The target is a YozE SAM-like domain-containing protein from Chloroflexota.

Target sequence: MTERADSIMQQTFYQWLTSQTDREDVVGDFAATMQQFEEPQATRKKANAHMKWATWLVDKNATVDVIRAFNLAWREYQMNAELA

Starting minibinder sequence: SPNLSPKQRKARYRRYQRKQRKDALKLARRYKKMFKKNRKLGKKNLSKKEYKEMEKKHKRLEYFMNEILKIVFSQ

In silico complex, binder last:
């Protein structure tokens, strides 16, 4: 059985985000910043991933601008998964 | 897809928008449930200093929750 569809459906937020680094907007800037960190272990699982990312970002003292960029990126990540 | 009519594209976008708003409301409820649970356990198990730090984290997490709602409902 081919794994193509399953691989696409299993793309984590980090995996999607680090594919967005060439964008010339706040999401691209956030992606470039996040590429410098390893994917946080807690965010690899689907359950409560937004809350786990938010907690990780709070622990990193994320600024308001970073929080906004994260939430915009998160919305696009969900759109990509939902509309695909 | 590029083959959808203008009417079909609008309908697909509206369905996506409704789901996104529904999911954001569910997410907000999960945050509030977590805050409530943590306050309950914290009153039993945390020092005053630890409880204060928990509340500071909750305030920052509440900002994440409010910002996603703002984004989703302003589309």
């Amino acid at each position: 059985m081919t794994e193509r569809a399953d691989s696409i459906m299993q793309q984590t937020f980090y995996q999607w985000l680090t594919s967005q680094t060439d964008r010339e907007d706040v999401v691209g800037d956030f992606a470039a910043t996040m590429q410098q960190f390893e994917e946080p272990q807690a965010t690899r699982k689907k359950a409560n991933a937004h809350m786990k990312w938010a907690t990780w970002l709070v622990d990193k003292n994320a600024t308001v601008d970073v929080i906004r960029a994260f939430n915009l990126a998160w919305r696009e990540y969900q759109m990509n998964a939902e509309l695909a | 897809s590029p083959n959808l009519s203008p009417k079909q594209r609008k309908a697909r976008y509206r369905r996506y928008q409704r789901k996104q708003r529904k999911d954001a409301l569910k997410l907000a409820r999960r945050y509030k449930k977590m805050f409530k649970k943590n306050r309950k356990l914290g009153k039993k198990n945390l020092s005053k200093k630890e409880y204060k730090e928990m509340e500071k984290k909750h305030k920052r997490l509440e900002y994440f929750m409010n910002e996603i709602l703002k984004i989703v409902f302003s589309q």

Every structure and binding effect described here is a computer prediction, not a measurement.

The first round tries E67W on the binder's second helix, and predicted binding is sharply reduced. In the starting design, Glu67 forms a salt bridge with target Arg68. Tryptophan puts a large, uncharged ring in place of that negative charge, and the binder can no longer be placed reliably on the target. Either the lost charge or the added bulk could be responsible. Glu67 stays.

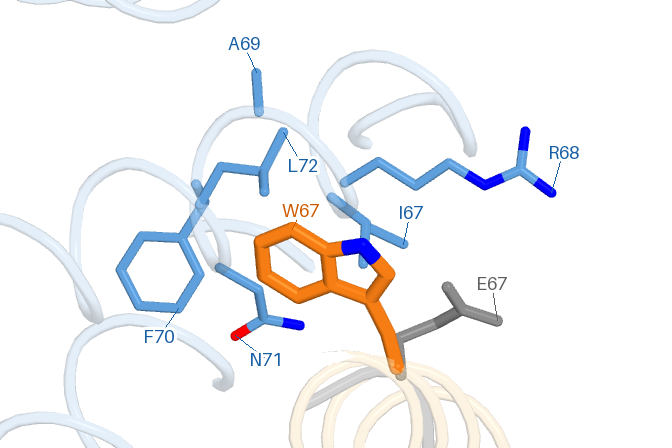
E67W laid onto the earlier design's pose, with the old side chain in gray, the new one in orange and target residues Ile67 to Leu72 in blue. Here and below, any dashes link polar atoms that lie close in one sampled model; the text follows the consensus of the predictions, so the two can differ.

With R12M, on the first helix, predicted binding is essentially unchanged. Binder Arg12 only grazes target Leu83, and methionine finds no lasting contact. The position seems to sit at the rim of the interface, with little to lose, and the starting design remains the best so far.

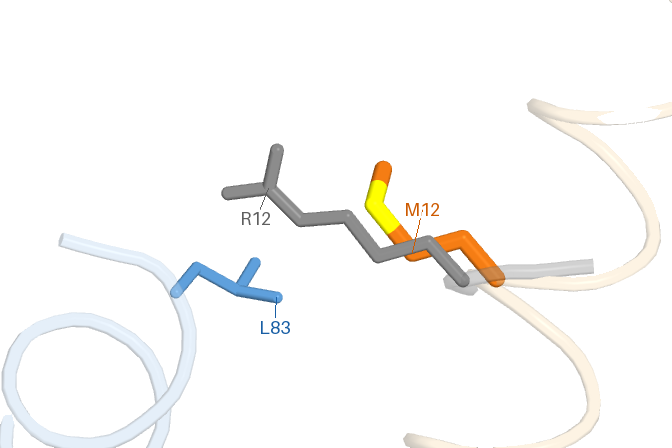
R12M near target Leu83.

Round three returns to binder position 67 with E67L, which reduces predicted binding. Leucine is smaller than tryptophan and comfortable in a helix, yet the binding pose is again uncertain. Neither replacement can form a salt bridge with target Arg68, suggesting that the starting design depends on this charge pair. The glutamate is retained.

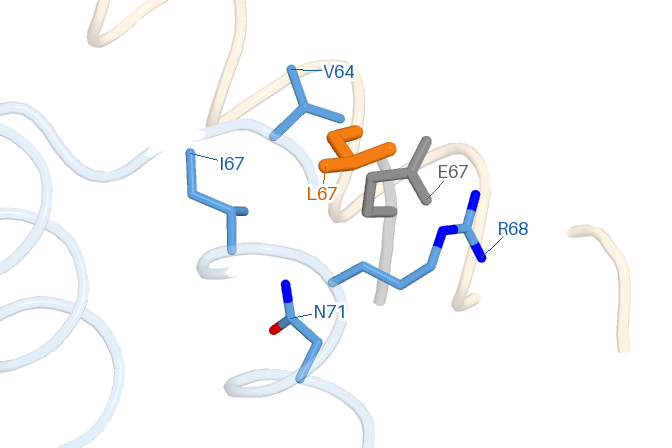
E67L with target Val64, Ile67, Arg68 and Asn71.

Next comes F64V on the second helix, and predicted binding is greatly improved. Binder Phe64 lies against a hydrophobic patch formed by target Ala54, Leu57, Val58, Ile67 and Phe70. Valine still touches Ala54, Ile67 and Phe70 and keeps the backbone hydrogen bond to target Asn71, while binder Arg60 gains a hydrogen bond to target Asn61. Although it reaches less of the patch, the smaller side chain may let the helix settle more comfortably. F64V is carried forward.

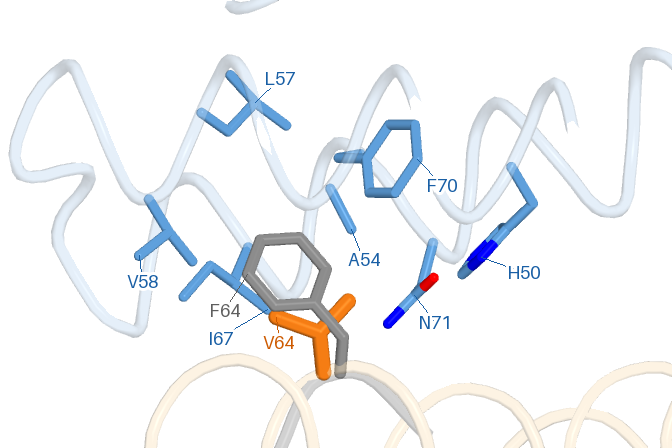
F64V among target Ala54, Leu57, Val58, Ile67, Phe70 and Asn71.

Made on this new best design, Q75V leaves predicted binding about the same. Gln75, in the loop at the binder's very end, rests against target Arg75, whereas valine has no steady partner. Chain ends are often mobile, which may be why this contact counts for little. The replacement is not kept.

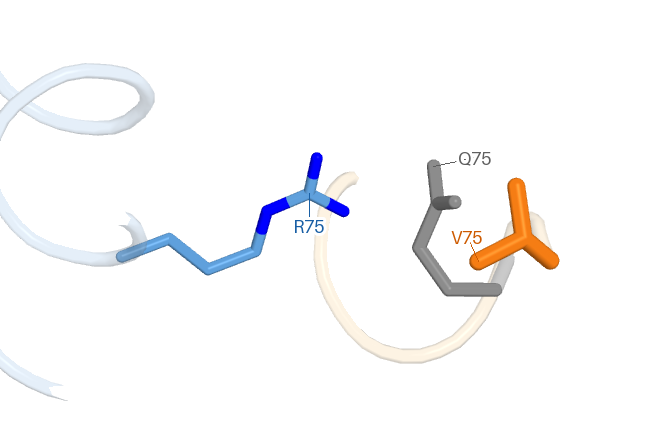
Q75V near target Arg75.

Predicted binding holds level with L27Q on the first helix. Leucine and glutamine both lean against target His50, so this contact apparently need not be strictly hydrophobic. The hydrogen bond from binder Arg60 to target Asn61 disappears at no evident cost, which argues against it being the main reason F64V helps. Leu27 stays.

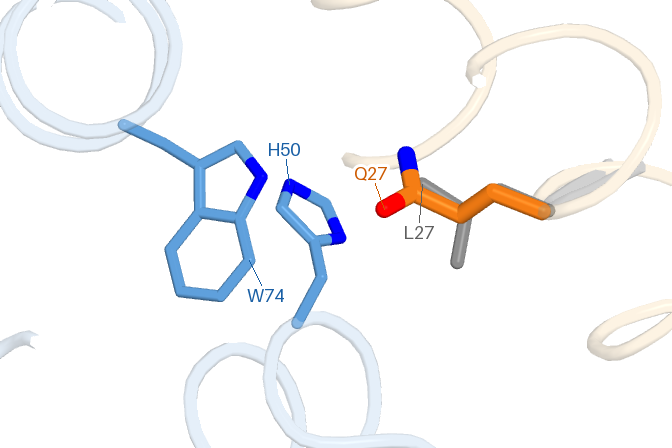
L27Q with target His50 and Trp74.

In round seven, Q20H on the first helix strongly reduces predicted binding. Binder Gln20 lies along target Arg75 and hydrogen bonds to its backbone. Histidine makes no stable contact, and the pose shifts: binder Lys19 loses its packing and salt bridge with target Glu82, and binder Tyr16 trades target Leu83 for Gln78. A rigid ring may fit poorly where the flexible glutamine sits. The variant is dropped.

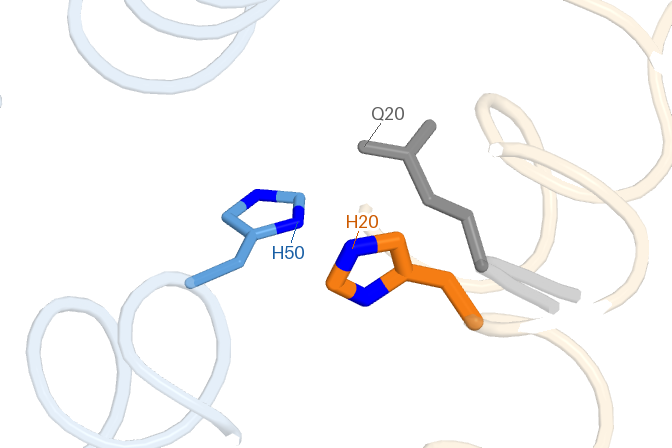
Q20H and target His50, with the old binder laid onto the new pose.

The replacement V72Y, late in the second helix, brings a large reduction in predicted binding. Binder Val72 has no regular contact with the target. Tyrosine touches target His50 and Met51, hydrogen bonding to the former and to the backbone of the latter, but it does so in a different binding pose. The new contacts seem to come at the expense of a better overall arrangement, and Val72 stays.

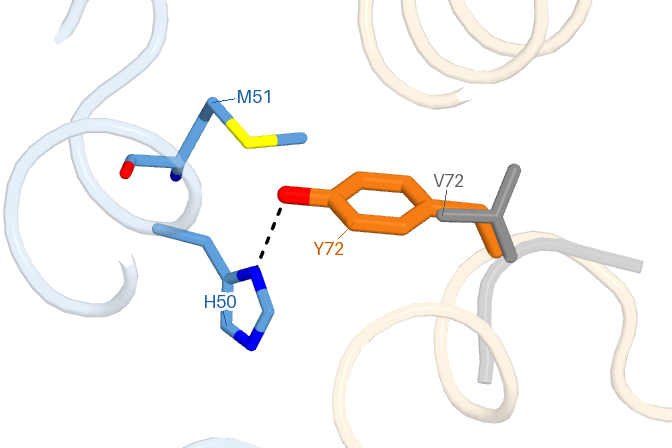
V72Y and target His50 and Met51, with the old binder laid onto the new pose.

Round nine makes Y31F on the first helix, and predicted binding is greatly reduced. Binder Tyr31 sits against target His50 and Met51 and forms a hydrogen bond with His50. Phenylalanine lacks only the hydroxyl group, yet the complex no longer has a well-defined pose. That points to the hydrogen bond as an anchor for this helix. The tyrosine is retained.

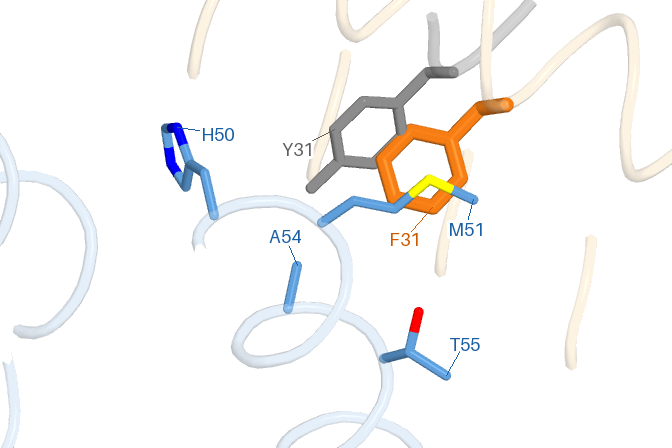
Y31F with target His50, Met51, Ala54 and Thr55.

R12I makes no real difference to predicted binding. In the best design so far, Arg12 just brushes target Glu82 and Leu83. Isoleucine holds on to neither, and binder Tyr16 also loses touch with Leu83. Like methionine, this hydrophobic side chain offers no apparent benefit at the rim, and it is set aside.

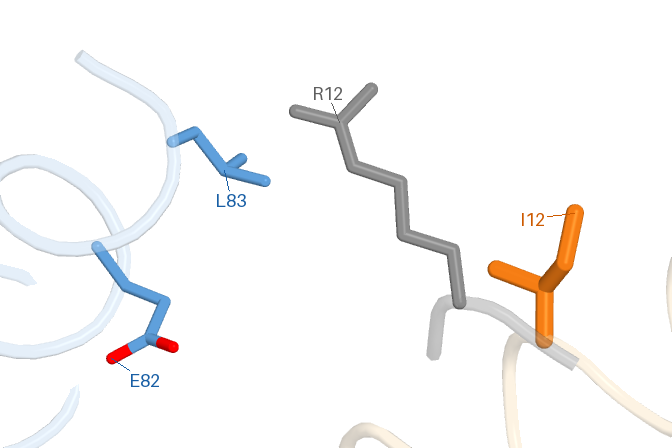
R12I near target Glu82 and Leu83.

Two turns along the same helix, K19I leaves predicted binding unchanged. Binder Lys19 both lies against target Glu82 and forms a salt bridge with it, while isoleucine keeps only the packing. Salt bridges exposed to water often contribute little, which could explain why this one seems more dispensable than the one made by binder Glu67. Lys19 stays.

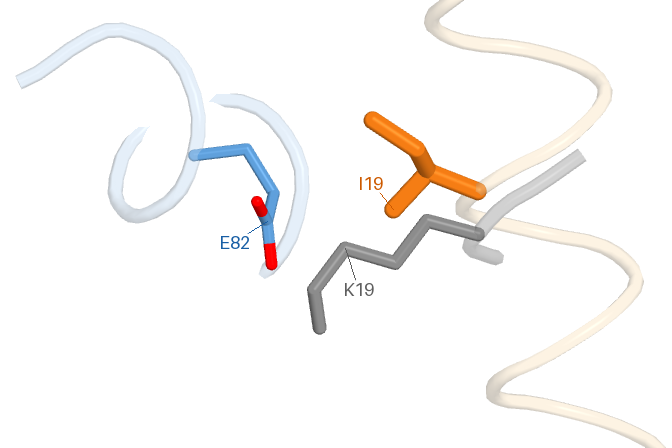
K19I beside target Glu82.

Round twelve tries Y31V, and predicted binding is steeply reduced. Valine has neither the hydroxyl that bonds to target His50 nor the ring that covers His50 and Met51, and no dependable pose emerges. Trading an aromatic residue for valine helps at binder position 64, but that lesson does not transfer to a site where the side chain also makes a polar contact. The variant is discarded.

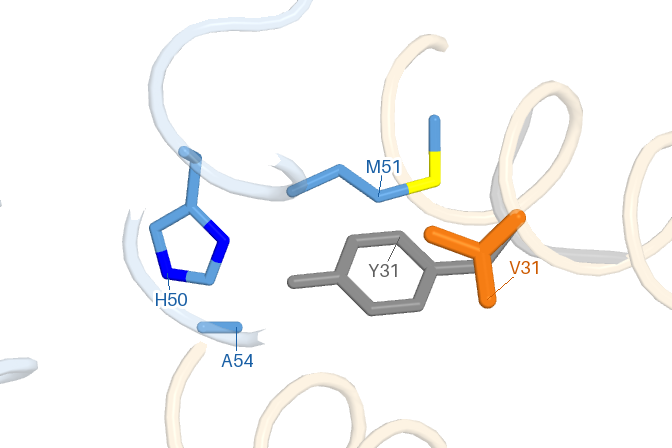
Y31V laid onto the earlier design's pose, with target His50, Met51 and Ala54.

With I68P in the second helix, predicted binding is much reduced. Proline still touches target Asn71, as isoleucine does, but contacts slip elsewhere. Binder Ile71 leaves target Asn71, binder Tyr16 leaves target Leu83, and binder Gln20 loses its hydrogen bond to the backbone of target Arg75. Proline cannot donate the backbone hydrogen bond a helix needs, so a distorted helix is a plausible cause. Ile68 is retained.

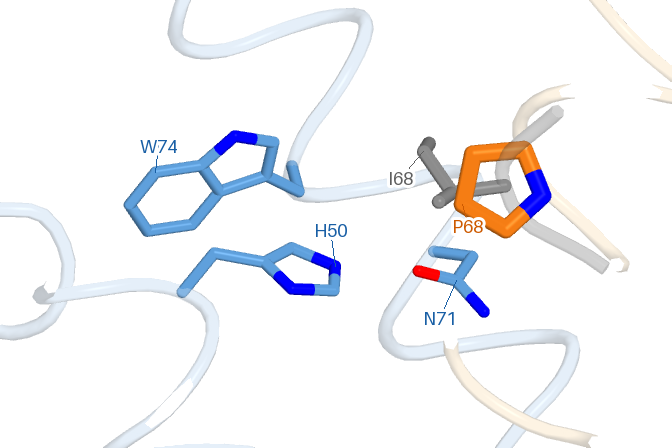
I68P with target His50, Asn71 and Trp74.

Predicted binding stays about where it is after R12W. Tryptophan makes fuller contact with target Leu83 than arginine does, but binder Tyr16 loses that same leucine, and binder Gln20 loses its bond to the backbone of target Arg75. The gains and losses may cancel, or the position may simply matter little, as methionine and isoleucine also suggest. Arg12 stays.

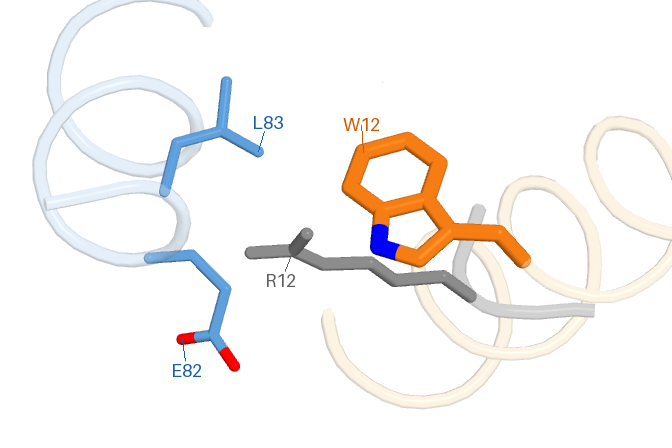
R12W beside target Glu82 and Leu83.

In round fifteen, Y16A on the first helix improves predicted binding. Despite its size, alanine still touches target Glu82 and Leu83, as the tyrosine does. Its neighbors also engage: binder Arg12 hydrogen bonds to the backbone of target Ala84, and binder Tyr13 hydrogen bonds to target Arg75 and rests on Met79. The bond from binder Arg60 to target Asn61 is lost. Removing the ring probably lets this stretch fit more closely against the target, and alanine's preference for helices may help too. Y16A joins F64V in the best design so far.

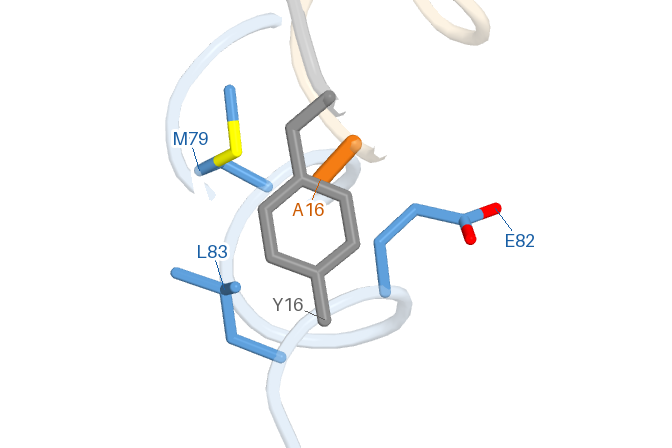
Y16A with target Met79, Glu82 and Leu83.

Against that design, R30D leaves predicted binding effectively unchanged. Arginine and aspartate at this first-helix position both merely skim target Asn48 and Met51, although binder Leu27 loses its contact with Met51. Tolerance of a full charge reversal suggests that the target hardly senses this side chain. The replacement is not adopted.

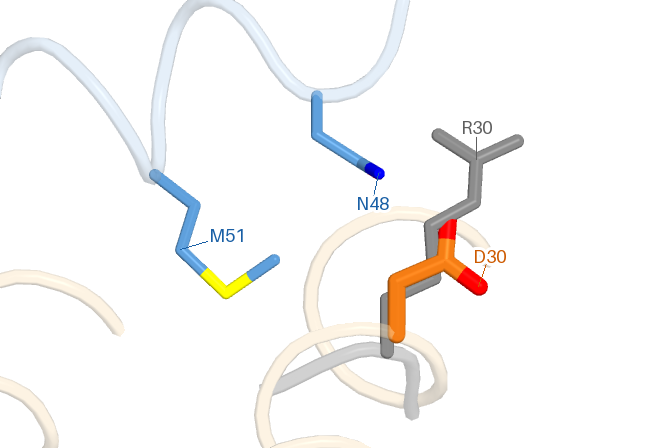
R30D near target Asn48 and Met51.

Y31W follows, and predicted binding is reduced. Tryptophan covers target His50 and Met51 and extends to Ala54, but the hydrogen bond to His50 is gone. Binder Leu27 also parts from target Met51, and binder Val64 from target Phe70. The larger ring may partly compensate, since the setback is milder than with phenylalanine or valine, though those were tried before Y16A. All three lack the hydroxyl, and Tyr31 stays.

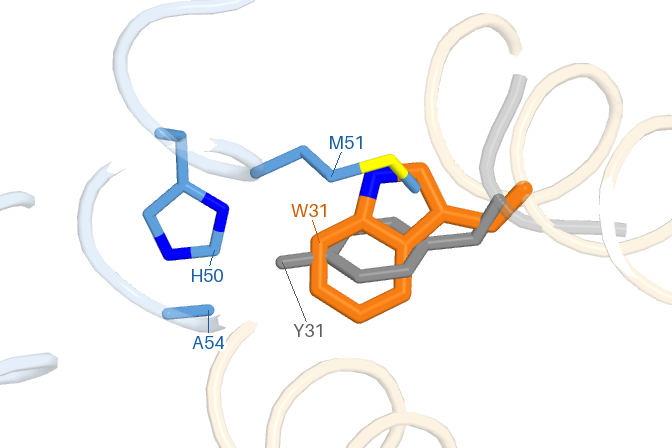
Y31W with target His50, Met51 and Ala54.

Round eighteen makes Q20G, with no appreciable change in predicted binding. Glycine gives up the glutamine's hydrogen bonds to target Arg75 and scarcely reaches it. Binder Tyr13 loses its own bond to Arg75, and binder Leu27 loses target Met51. These bonds appear dispensable here, so the trouble with histidine may lie in accommodating its ring, although Y16A could also have made the position more forgiving. Gln20 is retained.

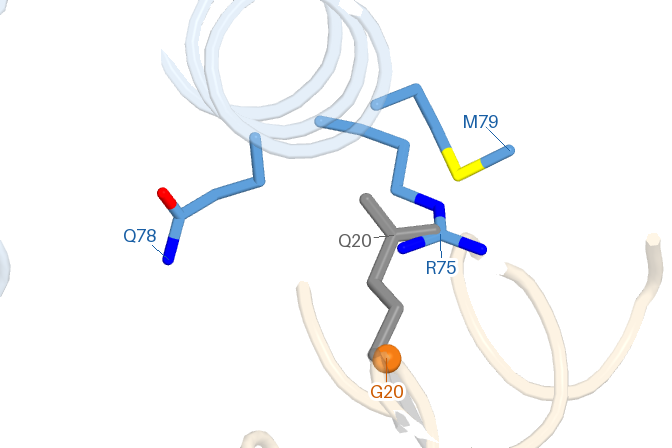
Q20G with target Arg75, Gln78 and Met79.

With I68S, predicted binding is about the same. Binder Ile68 lies against target His50 and Asn71, which serine touches only lightly. Meanwhile, binder Gln20 gains packing with target Arg75, and binder Asp23 is no longer close to the like charge of target Glu82, possibly offsetting the loss. That a small polar residue is tolerated supports the idea that proline's problem is its backbone. I68S is not carried forward.

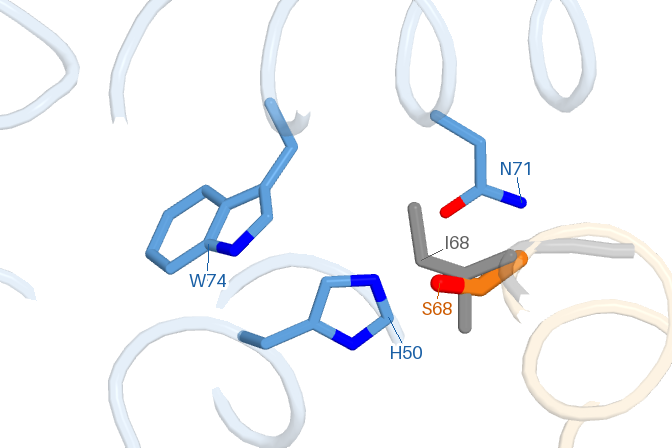
I68S with target His50, Asn71 and Trp74.

The best design overall carries F64V and Y16A. Its predicted binding is greatly improved over the start, and its interface is modelled with confidence.

Final sequence: SPNLSPKQRKARYRRAQRKQRKDALKLARRYKKMFKKNRKLGKKNLSKKEYKEMEKKHKRLEYVMNEILKIVFSQ

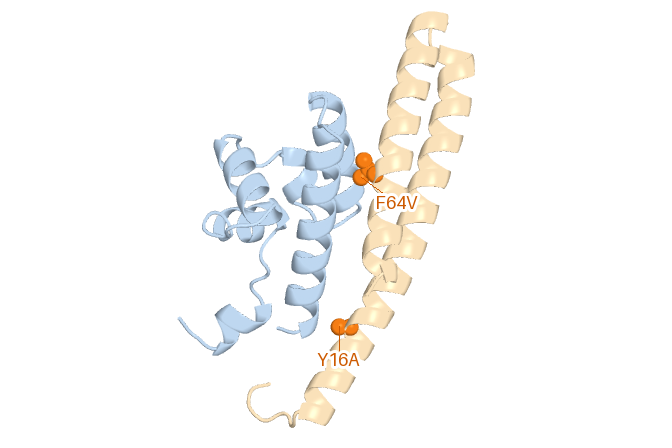
The whole final complex, with the target in pale blue, the binder in pale orange and the side chains from Y16A and F64V as orange spheres.

For this target, the predictions favor compact side chains at two binder positions: valine at 64, facing the hydrophobic patch around target Ala54, Ile67 and Phe70, and alanine at 16, facing target Glu82 and Leu83. At binder position 31 they favor tyrosine, with its ring against target His50 and Met51 and its hydrogen bond to His50. Glutamate is preferred at binder position 67, although that evidence comes from the starting design, and its salt bridge with target Arg68 is not among the final design's contacts.

Binder Tyr13, Met34, Lys57, Arg60, Leu61, Tyr63 and Ile71 also form part of the modelled interface, but no replacement tests them. Binder positions 12, 19, 27, 30 and 75 accept the replacements tried without benefit, as do position 20 with glycine and position 68 with serine.

The predictions argue against proline at binder position 68, histidine at 20, tyrosine at 72, hydrophobic residues at 67 and loss of the hydroxyl at 31. They favor a binder that keeps its helices intact and its Tyr31 anchor in place, with side chains at 16 and 64 small enough for a close fit.